Client: Which surface of the target does this nanobody cover? The target is a SnoaL-like domain-containing protein from Colletotrichum.

Target sequence: MKLNISSISAGLAILASMPAQAATYCPPRPASPTEQRQIFQEFYQKLYVDINATQAMLDHAAEDYIQHNPYALSGRDNSIQALSFVTPETVKFNVTFSGIDGDLAFVYLRMDVAGTPRPNAVVDLFRFNGSCVQEHWDVMQERPDNATNPLDMW

Starting nanobody: QVQLVESGGGSVQPGGSLRLSCVVSGYTSNIIIMGWFRQVPGKGLEWVSGIFVRENSAYYADSVKGRFTISQDNAKNTVYLQMNSLKPEDTAMYYCAALVYDEDRGGFYNYWGKGTQVTVSS

Consultant: It covers a patch running from the target's Gln81 through Phe85 to Thr90, a strand surface bearing Met111, Val113, Met140 and Glu142, and loops carrying Tyr71 and Ala114 to Arg118. Numbering is sequential along each chain, not by an antibody scheme. All structures and binding effects here are computed, not measured. Each mutant is compared with the parent sequence, the best design so far.

Client: What does Y101Q do in CDR3?

Consultant: The modelled interaction gets much weaker. The binder's Tyr101 rests against the target's Glu142 and hydrogen-bonds to it, whereas the mutant cannot be placed reliably. Glutamine can donate a hydrogen bond too, but may lack the reach.

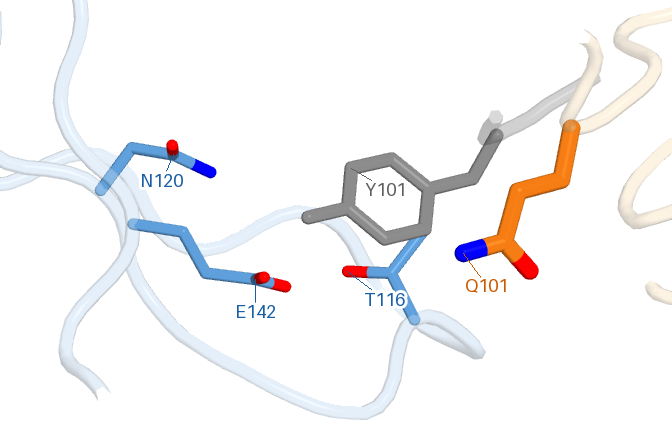
Y101Q near the target's Thr116, Asn120 and Glu142, with the old side chain gray, the new one orange and target residues blue. Dashes in these pictures mark polar contacts in a single prediction; the discussion ignores those that don't recur across predictions.

Client: And Y101N?

Consultant: It is predicted to diminish binding sharply, again leaving the pose uncertain. Asparagine is shorter still, so it probably cannot span the gap to the target's Glu142 either.

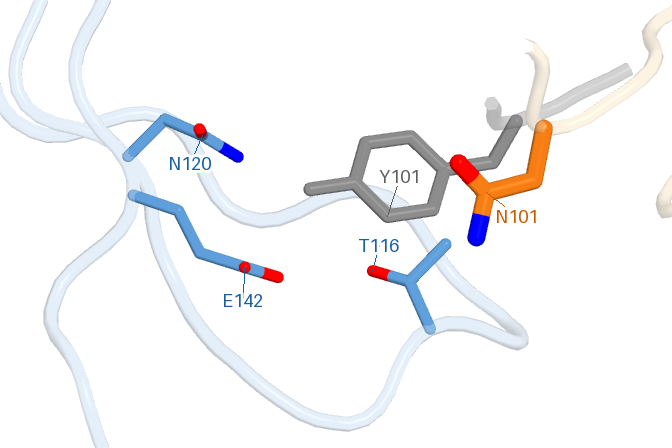
Y101N laid onto the earlier design's pose, near the target's Thr116, Asn120 and Glu142.

Client: What about F108S+Y109D, also in CDR3?

Consultant: The modelled interaction gets far weaker. The binder's Phe108 lies across the target's Met111, Val113, Thr116 and Met140, while its Tyr109 touches and hydrogen-bonds to the target's Tyr71. The mutant has no dependable pose. Small polar residues probably cover this greasy surface poorly, though neither swap can be blamed individually.

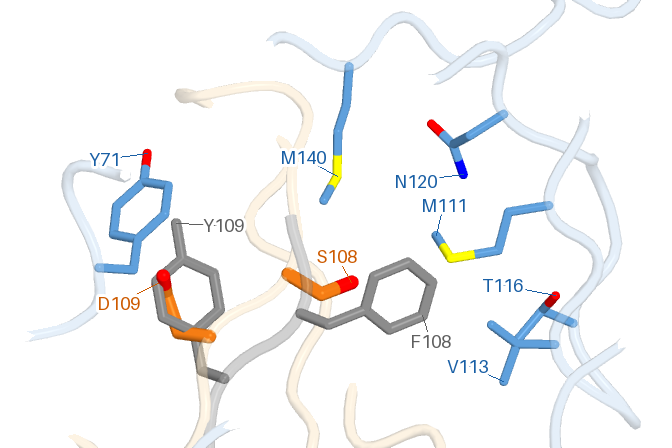
F108S+Y109D with the target's Tyr71, Met111, Val113 and Met140.

Client: How does A97V fare?

Consultant: It is predicted to diminish binding greatly. The binder's Ala97, at the base of CDR3, meets the target's Phe85 with just a methyl group. With valine the placement becomes unreliable, suggesting there is no room for a branch.

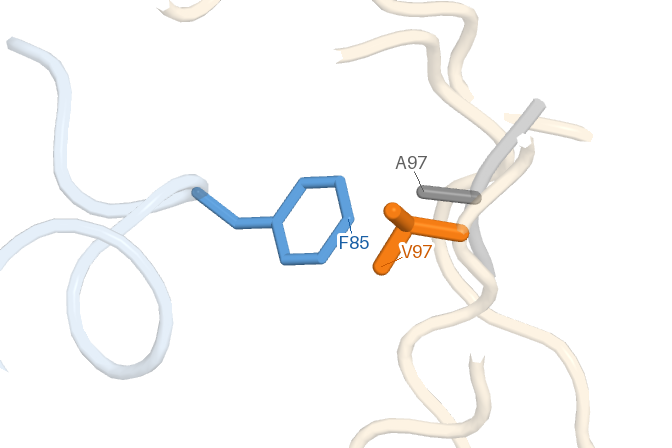
A97V beside the target's Phe85.

Client: Suppose the swap is F108L alone?

Consultant: The modelled interaction gets much weaker, and no convincing pose emerges. Leucine is hydrophobic, but apparently cannot replace the broad, flat ring that spans the target's Met111, Val113 and Met140.

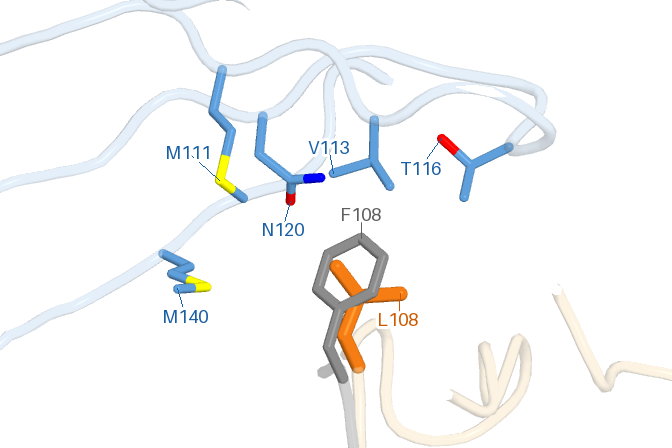
F108L with the target's Met111, Val113, Thr116 and Met140.

Client: And A97S?

Consultant: Predicted binding is greatly diminished, and the pose is uncertain. Serine adds only a hydroxyl where the binder's alanine meets the target's Phe85. Together with valine, this suggests a snug, nonpolar spot that resists any addition.

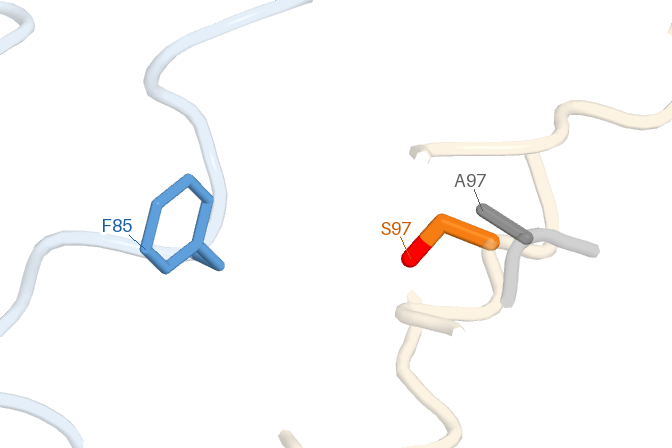
A97S beside the target's Phe85.

Client: What happens with G107A in CDR3?

Consultant: The modelled interaction gets stronger. The binder's Gly107 makes no lasting contact, but alanine leans on the target's Tyr71. The pose shifts, and the binder's Tyr101 now also touches the target's Thr116. The methyl may both add nonpolar contact and stiffen the loop. This mutant becomes the parent sequence.

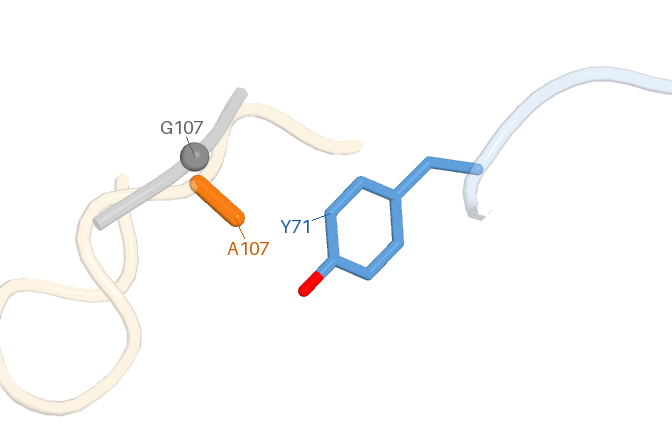
G107A beside the target's Tyr71.

Client: What about E55T in CDR2?

Consultant: That is predicted to diminish binding. The binder's Glu55 only grazes the target's Gly115, and the shorter threonine has no persistent contact. So small a loss hardly explains the result. The parent sequence stays.

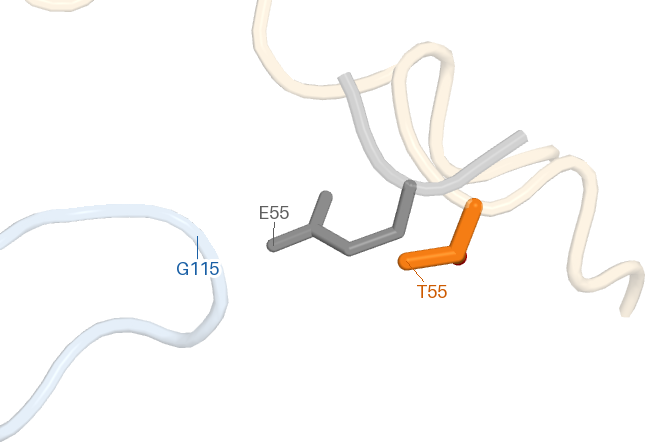
E55T near the target's Gly115.

Client: How does Y59K+A97F do?

Consultant: The modelled interaction gets far weaker, with no trustworthy pose. In the parent sequence, Tyr59 of CDR2 lies against the target's Glu89 and Thr90. Lysine could in principle pair with that glutamate, but gives up the ring. Phenylalanine at 97 probably crowds the target's Phe85, consistent with the other swaps there, though the two effects cannot be separated.

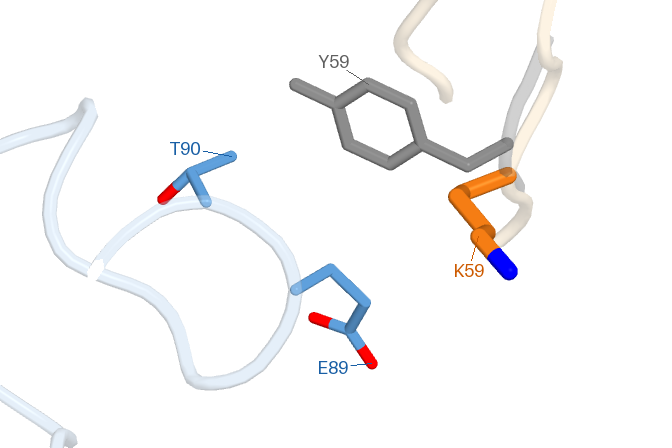
Y59K with the target's Glu89 and Thr90.

Client: And N110F in CDR3?

Consultant: It is predicted to diminish binding severely. The binder's Asn110 hydrogen-bonds to the backbone of the target's Gln81 and Ala82 while touching Phe85. Phenylalanine keeps the Phe85 contact but cannot make those bonds, which likely anchor the loop.

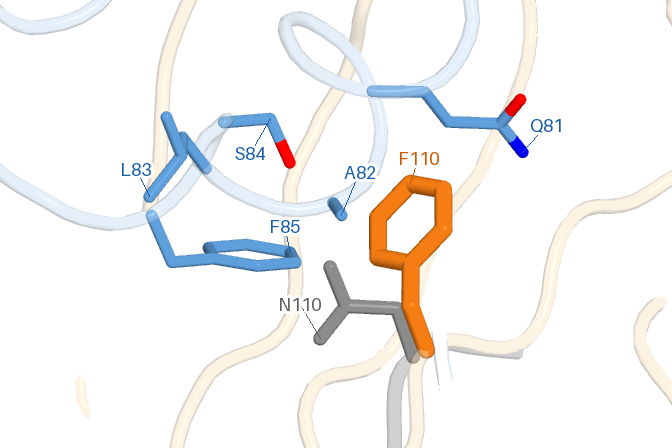
N110F with the target's Gln81, Ala82 and Phe85.

Client: What does Y109L do?

Consultant: This swap is predicted to boost binding. In the current parent sequence, Tyr109 touches the target's Tyr71 without its original hydrogen bond, and leucine keeps that contact. The binder's Arg105 now meets Tyr71 too, and its Phe108 regains the target's Met111, although its Tyr101 leaves the target's Thr116. A smaller hydrophobic side chain may let the loop settle more closely. The parent sequence now carries G107A+Y109L.

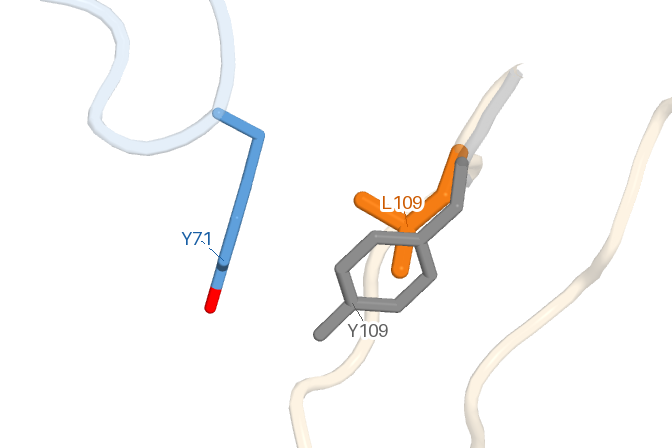
Y109L beside the target's Tyr71.

Client: What about F52I+Y101R?

Consultant: The modelled interaction gets stronger. At 52 in CDR2, isoleucine touches the target's Ala114, as phenylalanine does. At 101, arginine replaces tyrosine's hydrogen bond to the target's Glu142 with a salt bridge. Its length and positive charge plausibly supply what glutamine and asparagine lack, but neither swap is tried alone, so the gain belongs to the pair. One possible cost is that the binder's Glu103 now lies near the like-charged Glu142. Both swaps join the parent sequence.

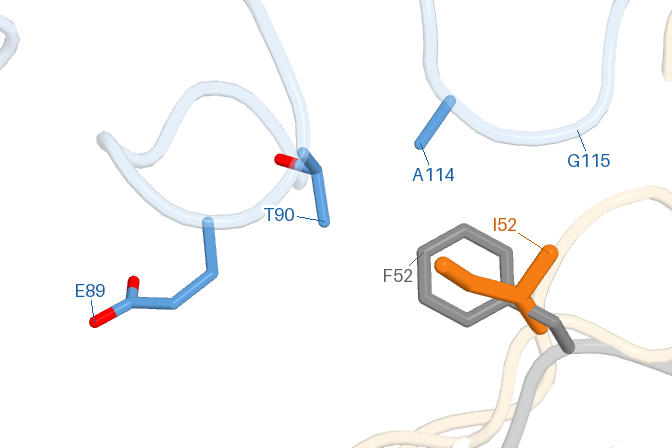
F52I with the target's Glu89, Thr90, Ala114 and Gly115.

Client: How about F108V?

Consultant: Predicted binding is heavily diminished. Valine loses the ring's hold on the target's Met111, Val113 and Met140. The binder's Glu103 moves away from the target's Glu142, but its Arg101 approaches the target's Arg118, another pairing of like charges. As with leucine, the side chain seems too small for this surface.

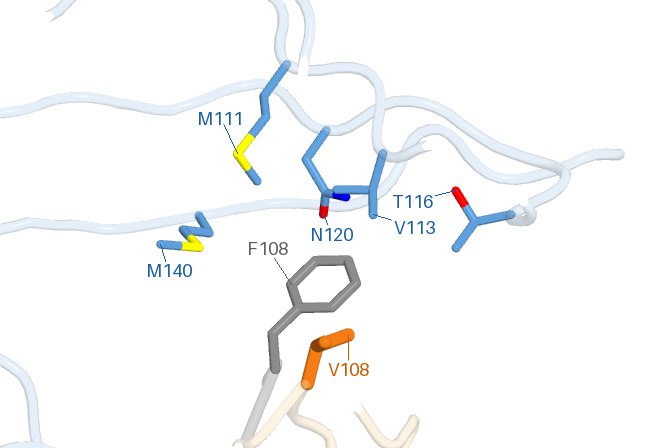
F108V with the target's Met111, Val113 and Met140.

Client: What does I33A do in CDR1?

Consultant: The modelled interaction is essentially unchanged. The binder's Ile33 touches the target's Phe85 and Thr90, while alanine keeps only Phe85. The pose shifts, and the binder's Ile32 loses the target's Gly115. These contacts appear dispensable, but with no gain, the parent sequence keeps Ile33.

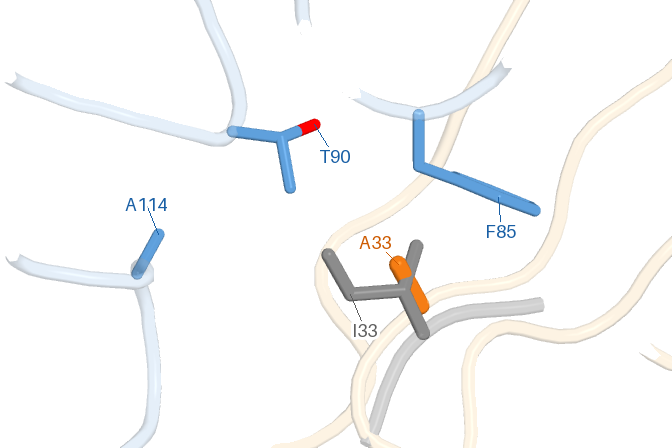
I33A with the target's Phe85, Thr90 and Ala114.

Client: And A98I in CDR3?

Consultant: Predicted binding stays about level. Alanine and isoleucine both just brush the target's Phe85, so the added bulk probably points away from it. The binder's Phe108 picks up the target's Thr116 without evident benefit, and the swap is not kept.

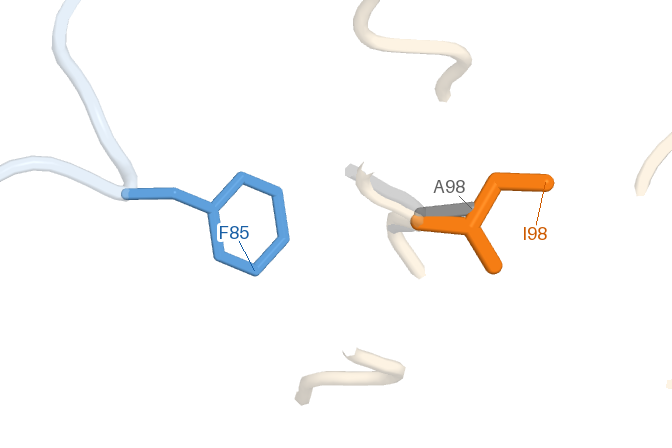
A98I beside the target's Phe85, with the old binder laid onto the new pose.

Client: What about its neighbour, L99V?

Consultant: The modelled interaction gets weaker. Valine still touches the target's Phe85, and the binder's Glu55 gains a hydrogen bond to the backbone of the target's Gly115. The contacts alone do not explain the decline; perhaps the shorter side chain fits the ring less snugly. Leu99 stays.

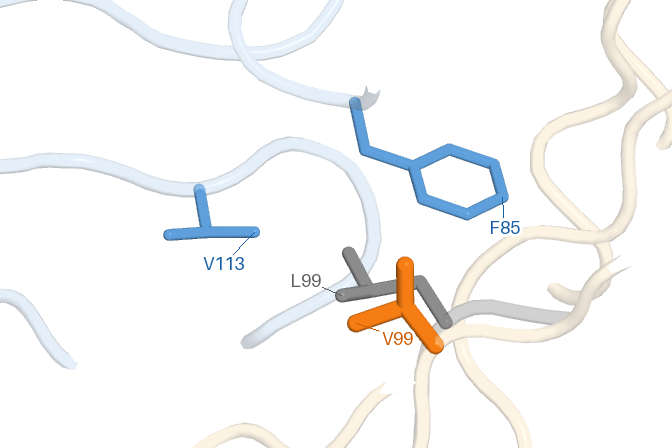
L99V with the target's Phe85 and Val113.

Client: How does I32Y fare in CDR1?

Consultant: It is predicted to diminish binding. The binder's Ile32 rests on the target's Gly115 and Thr116. Tyrosine keeps both and reaches Pro117, while the binder's Phe108 gains Thr116. More contact evidently need not mean a better fit, and the reason for the loss is unclear.

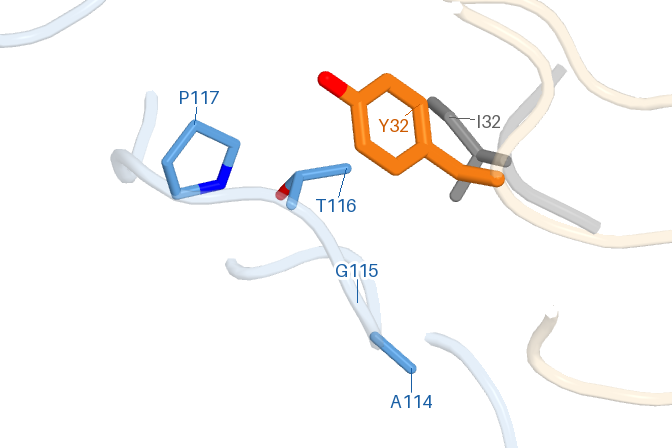
I32Y with the target's Gly115, Thr116 and Pro117.

Client: Which design comes out best overall?

Consultant: The one carrying F52I+Y101R+G107A+Y109L. Its modelled interaction is far stronger than the starting nanobody's, and its interface is predicted with confidence.

Final nanobody: QVQLVESGGGSVQPGGSLRLSCVVSGYTSNIIIMGWFRQVPGKGLEWVSGIIVRENSAYYADSVKGRFTISQDNAKNTVYLQMNSLKPEDTAMYYCAALVRDEDRGAFLNYWGKGTQVTVSS

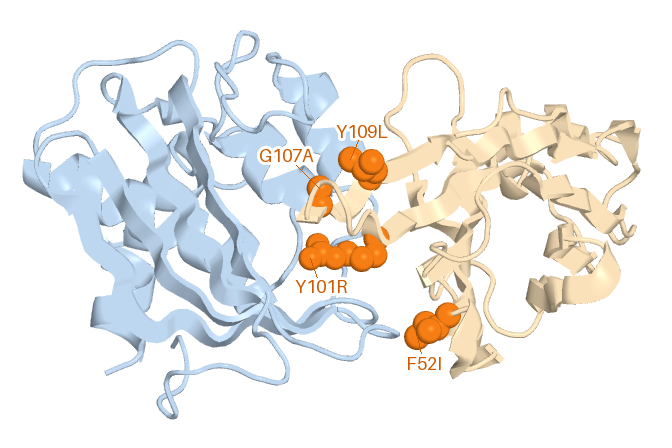
The whole final complex, with the target pale blue, the binder pale orange and side chains that differ from the start as orange spheres.

Client: So what does this target want from a binder?

Consultant: The predictions favor an interface carried mainly by CDR3. Around the target's Phe85, they favor tiny Ala97, Leu99 and Asn110, whose amide bonds to the neighbouring backbone. The binder's framework residues Phe37 and Trp112 also touch this patch, though they are untested. The target's Met111, Val113 and Met140 call for a broad ring, the binder's Phe108. Its Glu142 suits a long hydrogen-bond donor at binder position 101, with arginine preferred when paired with Ile52. Its Tyr71 suits modest nonpolar side chains, the binder's Ala107 and Leu109.

On the binder, the predictions argue against enlarging Ala97, shrinking Leu99 or Phe108, putting short amides at 101 or trading away Asn110's hydrogen bonds. They also prefer Ile32 to tyrosine and Glu55 to threonine, while positions 33 and 98 look more forgiving.